A minibinder against a Leptospira DUF1579 protein

The starting design was a helical minibinder of 84 residues that sat with its third and fourth helices against strands and loops of its target, a DUF1579 domain-containing protein from Leptospira. All structures and outcomes here were predicted by a model, and none has been tested experimentally.

Target sequence: MGKEKFETSKREGIHKEFESFVGNWKGVNQMMFKEGEVTDESPISGSIKLVLGGRFLLHEYKGSYAGESLEGIAIYGYHIDRKRYESAWIESFGMGSGILFSQGESGVPDFSFTGHYGGETPETKWGWKTHLEKDGENKLIIFSQNLRPTGEKAGGVRILYDRVS

Starting design: MDLVERIVDEVFEKTKLKFEKEKEIREALLEFLYENENASPDQIKSAFTHFLEYLKKNFPDEDEEDIEELFNAFFFLVFLYRIR

The two are predicted to dock like this:
Amino acid sequence: MGKEKFETSKREGIHKEFESFVGNWKGVNQMMFKEGEVTDESPISGSIKLVLGGRFLLHEYKGSYAGESLEGIAIYGYHIDRKRYESAWIESFGMGSGILFSQGESGVPDFSFTGHYGGETPETKWGWKTHLEKDGENKLIIFSQNLRPTGEKAGGVRILYDRVS
Amino acid sequence: MDLVERIVDEVFEKTKLKFEKEKEIREALLEFLYENENASPDQIKSAFTHFLEYLKKNFPDEDEEDIEELFNAFFFLVFLYRIR
């Protein structure tokens, strides 16, 4: 049922566009505690690969902050029938032993998705919205925005990648 | 140095913010960390839900954007150092 739709997407659709993210990447991880102001910048490197026949991107990375090692693994996908990006993310920084599942809005063209964490009720959960954006063939921006339960921006983290290979 | 004190020191080092009531603000951050010393990651995230408004209410003569930046830094640095 989905095989023909996936092959079409791989040939000429969103899954074809995934190919442009593949590579070995090196750059900086920026922290912003106020919009528009970078208050910390640390080295980061990672790889992005196509897996499961091109259905998903696998992003593995290692960075640092103030001499402390940080690492993570993310899977990015596009759900064809629901017309949304999705992700699962594990990392050694803020999630502890949890997995952050995130999804975009249906029909939105941006490579973006939001997960929710913490809080005792849905109204007190925080948001973590991530956006991937290519800047030519050799530059990739991955920006994550922390969101208060009210939806207000509460700082963020931005990876500025340059392709190594 | 105690981890709690290191976190608070780094908040001020990274933001470079100046406050009229800096001592009292430092004490509020320290007290938050001590009250949540044994909190799980979910518990401390819940505690943060109300802490920004507490700071705004208790330090109304301080620049609101500076309080928000301080809080955002505090939030991220707590996760960086405590929840690994």

On binder helix 4, Phe71, Phe75 and Phe76 lay on an aromatic surface formed by target Phe33, Tyr117, Trp126 and Trp128, with binder Asn72 making hydrogen bonds alongside. Helix 3 followed the target loop from Gly118 to Thr124, and helix 1 reached target Asp40 and Tyr65. Each mutant was made from, and compared with, the working design, meaning the best design up to that point.

Thr49Val, in helix 3, scored above the starting design. Threonine had rested against target Thr124, and valine kept that contact while also reaching Trp126 and Pro149. Trading a hydroxyl for a methyl probably suited those nonpolar rings. Elsewhere, binder Asp42 and Gln43 settled onto the target loop, and binder Arg84 lost its salt bridge to target Glu68. This mutant became the working design.

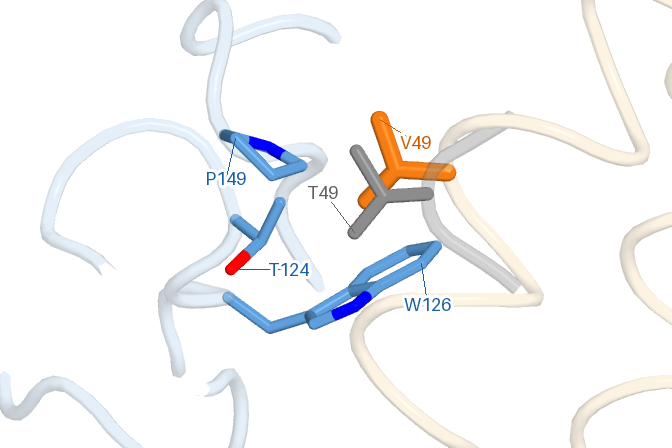
Thr49Val beside target Thr124, Trp126 and Pro149, with the old side chain in gray, the new one in orange and target residues in blue. Here and below, any dashes link polar atoms that lie close in one sampled model; some don't hold up in repeat predictions, and the text doesn't count them.

Asn72Glu, in helix 4, was far less likely to bind, by the model, and was dropped. Asparagine had hydrogen bonded to the backbone of target Phe33 and to Arg148 while lying against Phe33 and Ala154. The mutant could not be placed reliably on the target. Glutamate is longer, charged and unable to donate a hydrogen bond, any of which might have mattered.

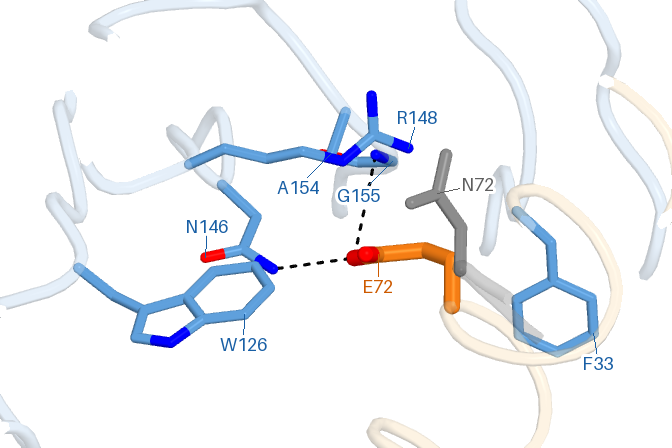
Asn72Glu among target Phe33, Trp126, Arg148 and Ala154.

Phe79Val, late in helix 4, outperformed the working design in silico and was kept. Both side chains only grazed target Phe93 and Gly94, and the other change was that binder Val49 lost touch with target Trp126. The contacts did not explain the gain, though they suggested the large ring had contributed little.

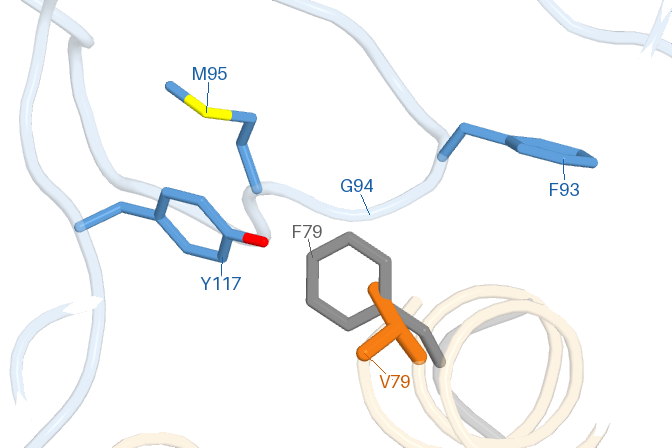
Phe79Val near target Phe93, Gly94, Met95 and Tyr117.

With Glu69Asp in helix 4, the binder scored below the working design, so glutamate stayed. It had leaned on target Phe33 and Lys34, close to the like charge of Glu37. Aspartate formed a salt bridge with Lys34 but no longer reached Phe33. The new charge pair apparently did not make up for the lost packing.

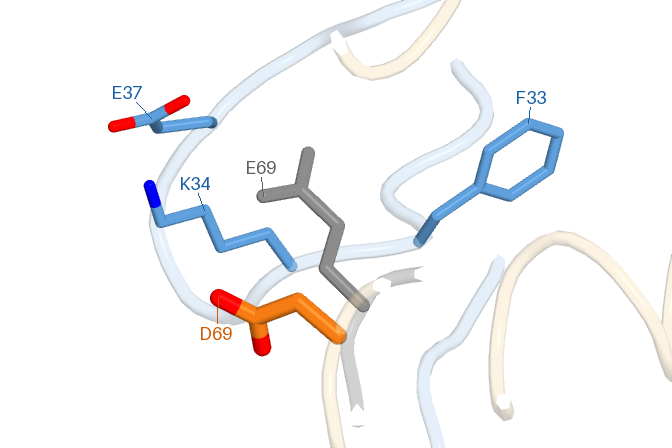
Glu69Asp with target Phe33, Lys34 and Glu37.

Phe75Arg underperformed by a wide margin in silico and was discarded. In the middle of helix 4, phenylalanine had nestled against target Tyr117 and Trp126, whereas with arginine the model found no dependable binding arrangement. A charged, flexible side chain was probably costly to bury among those rings.

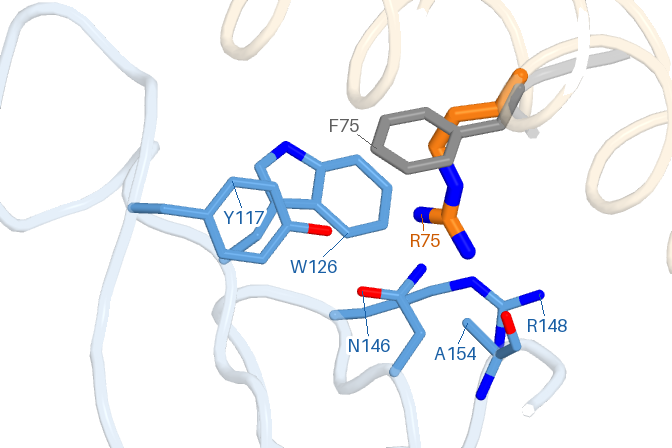
Phe75Arg, laid onto the earlier design's pose, with target Tyr117, Trp126 and Asn146.

Ser46Thr, in helix 3, scored about level with the working design and was not adopted. Serine had hydrogen bonded to the backbone of target Glu120 and to Thr124. Threonine kept the backbone bond and touched both residues but lost the bond to Thr124, while binder Val49 regained target Trp126. These gains and losses may have cancelled.

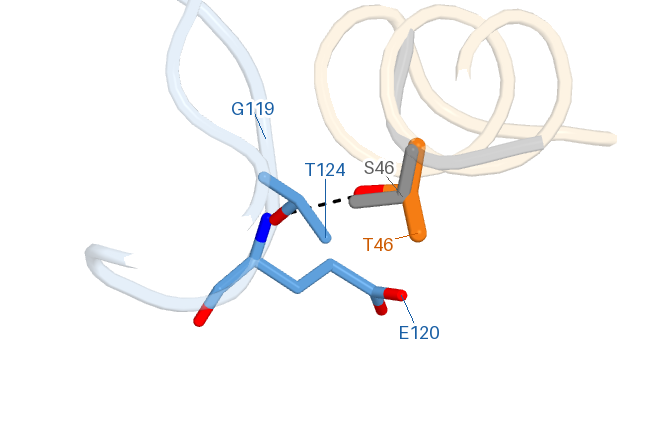
Ser46Thr next to target Gly119, Glu120 and Thr124.

Ile83Arg, in the tail after helix 4, left the binder about as likely to bind, by the model. Isoleucine had only brushed target Gly94, and arginine made a hydrogen bond to the backbone of target Ser92. Such a bond from a flexible tail may be worth little, since water competes for it. Isoleucine was retained.

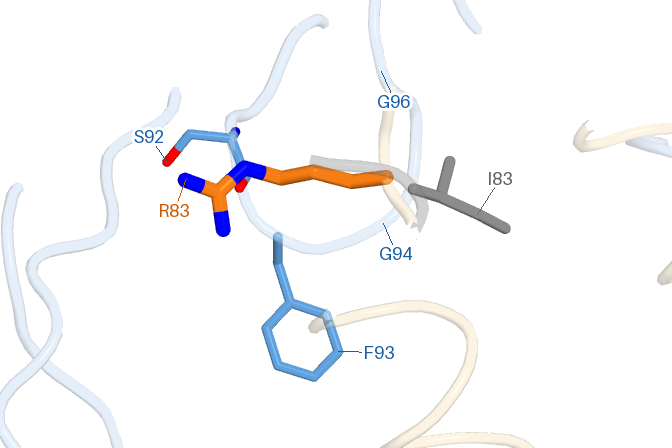
Ile83Arg near target Ser92, Phe93, Gly94 and Gly96.

Arg84Asn, at the binder's C terminus, made no appreciable difference in silico and was not carried forward. Arginine, in the working design, was again paired with target Glu68 and also touched Phe93, while asparagine held no lasting contact. The terminal salt bridge therefore seemed dispensable.

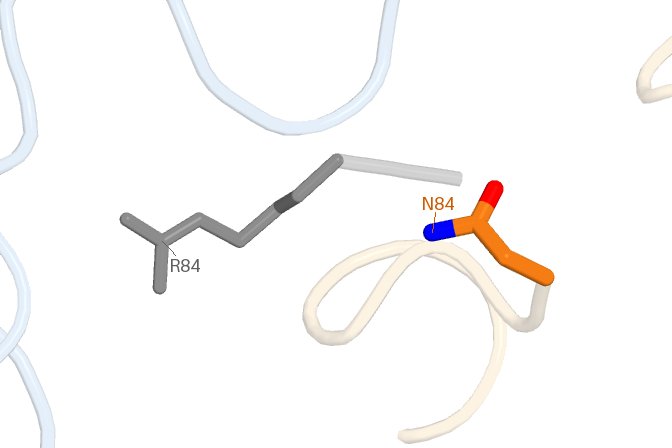
Arg84Asn, with the old binder laid onto the new pose and no target residue close enough to draw.

Asp42Gly scored far below the working design and was rejected. Near the start of helix 3, aspartate had lain against target Gly118 and Gly119, whereas glycine scarcely met Gly119. Beyond losing that packing, the mutation may have loosened the helix, because aspartate tends to stabilize a first turn and glycine adds flexibility.

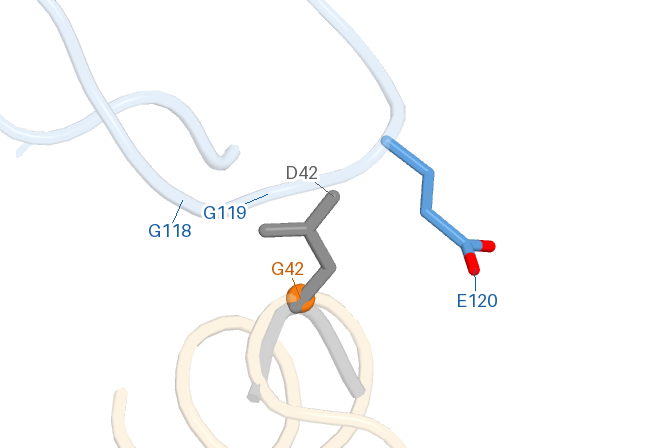
Asp42Gly beside target Gly118, Gly119 and Glu120.

The model rated Asn72Gln much less likely to bind, and asparagine remained. Glutamine carries the same amide that had bonded to target Phe33 and Arg148, yet the mutant had no trustworthy position on the target. Since glutamate and glutamine are both one methylene longer than asparagine, length offered a better common explanation than charge.

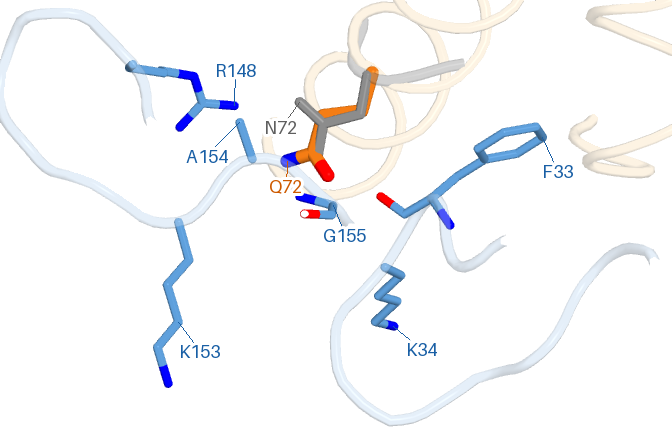
Asn72Gln among target Phe33, Lys34, Arg148 and Ala154.

Lys45Thr, in helix 3, greatly outperformed the working design in silico and replaced it. Lysine had stretched along target Tyr117 and Gly118. Threonine gave up those contacts, preserved a backbone hydrogen bond to target Trp126 and added a hydrogen bond to the backbone of Gly119. Target Met95 also joined the interface, packing with binder Pro41 and Ile44 and forming a backbone-to-backbone hydrogen bond with Val79. The shorter side chain plausibly let the binder sit closer to both target loops.

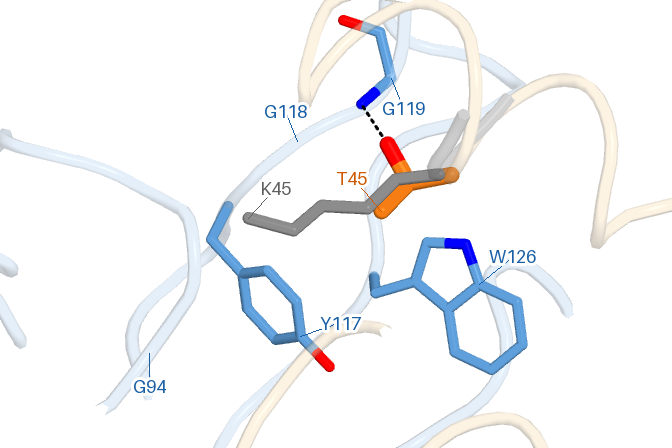
Lys45Thr with target Tyr117, Gly118, Gly119 and Trp126.

Ser46Lys scored far below this new working design and was set aside. Lysine still touched target Thr124 but lost serine's hydrogen bonds to Thr124 and the Glu120 backbone. Binder Pro41, Asp42 and Gln43 also came away from target Met95, Gly119 and Glu120, respectively. Given the earlier tolerance of threonine, the site appeared to need a small side chain with a hydroxyl.

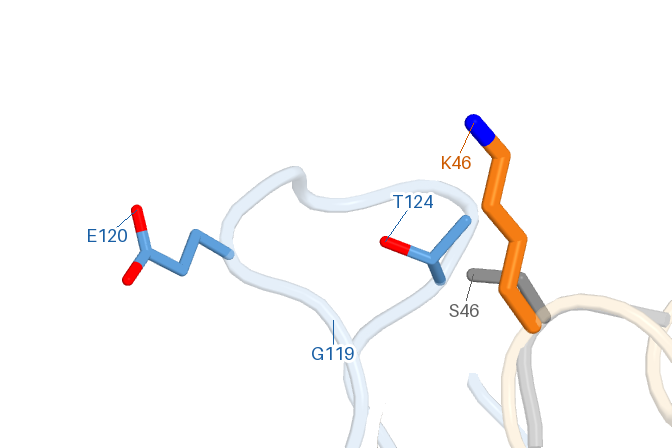
Ser46Lys next to target Gly119, Glu120 and Thr124.

Leu52Met, further along helix 3, underperformed in silico, so leucine was kept. Either residue rested on target Arg148, and the differences lay elsewhere. Binder Leu80 gained target Met31 and Phe93, but binder Pro41, Ile44 and Val79 all lost target Met95. That loss may account for the result, although the local contact did not show why it happened.

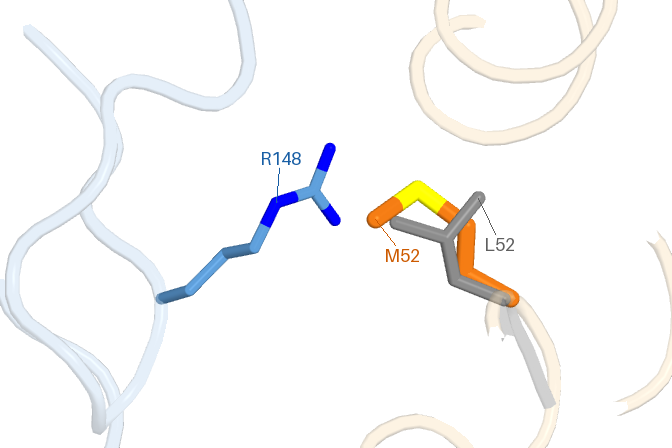
Leu52Met against target Arg148.

Leu77Glu, in helix 4, made the design less likely to bind, by the model, and was not kept. Leucine's packing against target Tyr65 gave way to a hydrogen bond with the same residue. Binder Thr15, Val79 and Leu80 lost contacts with target Phe33, Met95 and Asn146, respectively, despite some gains along helix 3. Tyr65 seemed better served here by a nonpolar neighbor.

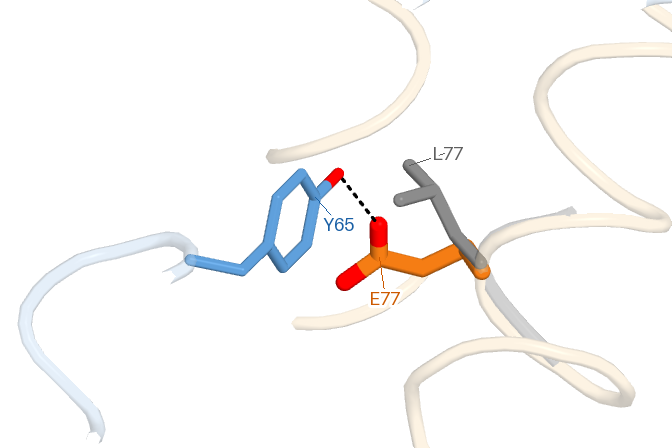
Leu77Glu against target Tyr65.

The Phe75Met mutant scored below the working design, which kept its phenylalanine. The ring had spanned target Tyr117, Trp126 and Asn146, while methionine reached only Trp126, and binder Pro41 and Ile44 slipped off target Met95. Together with the arginine result, this suggested that the site favored a broad aromatic face as well as nonpolar character.

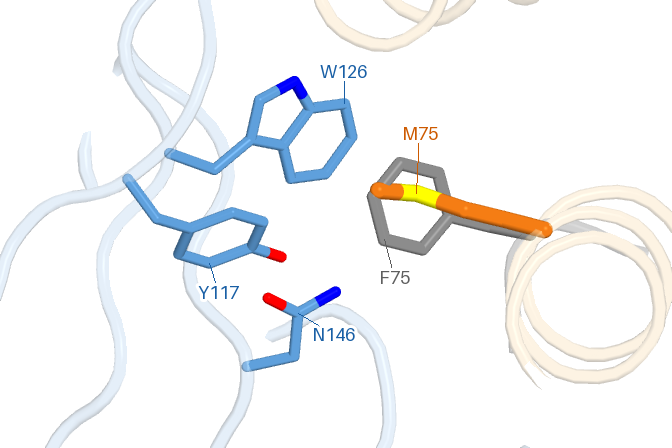
Phe75Met with target Tyr117, Trp126 and Asn146.

Glu69Gln performed on a par with the working design in silico and was not taken up. Glutamine held on to target Phe33 and Lys34 and removed the like charge near Glu37, while binder Thr15 and Phe76 lost target Phe33 and Met31, respectively. Set beside the aspartate result, this implied that reach mattered more than charge here.

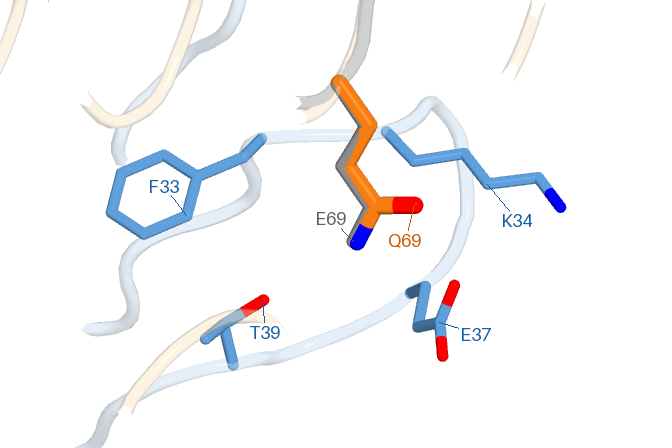
Glu69Gln with target Phe33, Lys34, Glu37 and Thr39.

The best design overall was Lys45Thr/Thr49Val/Phe79Val. It scored far above the starting design, and its interface was predicted with confidence.

Final design: MDLVERIVDEVFEKTKLKFEKEKEIREALLEFLYENENASPDQITSAFVHFLEYLKKNFPDEDEEDIEELFNAFFFLVVLYRIR

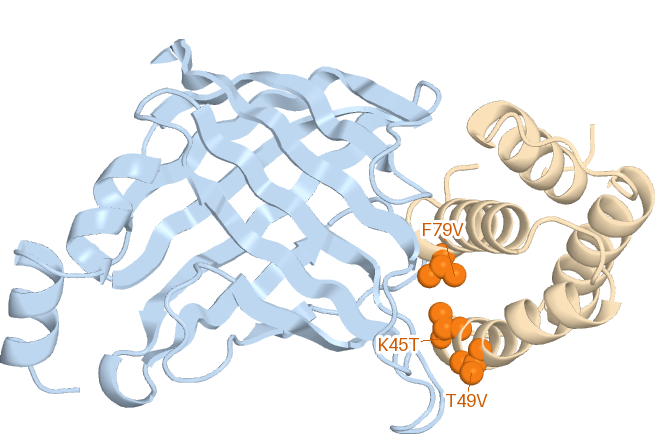
The whole final complex, with the target in pale blue, the binder in pale orange and the Lys45Thr/Thr49Val/Phe79Val side chains as orange spheres.

The predictions favored a binder whose helix 4 covered the target's aromatic surface, with a ring at position 75 against target Tyr117 and Trp126 and a nonpolar residue at 77 against target Tyr65. Binder Phe71, Phe76, Leu80 and Tyr81 also packed into this surface, though they were never varied. Position 72 needed the short amide of asparagine, and 69 did best with a side chain long enough to reach target Phe33. Valine was preferred to phenylalanine at 79.

Along helix 3, the predictions favored compact side chains fitted to the target loop from Gly118 to Thr124: aspartate at 42, threonine at 45, serine or threonine at 46 and valine at 49, followed by leucine at 52 against target Arg148. The changes most worth avoiding were a longer residue at 72, arginine at 75, lysine at 45 or 46 and glycine at 42. Adding or removing polar contacts at tail positions 83 and 84 made little predicted difference.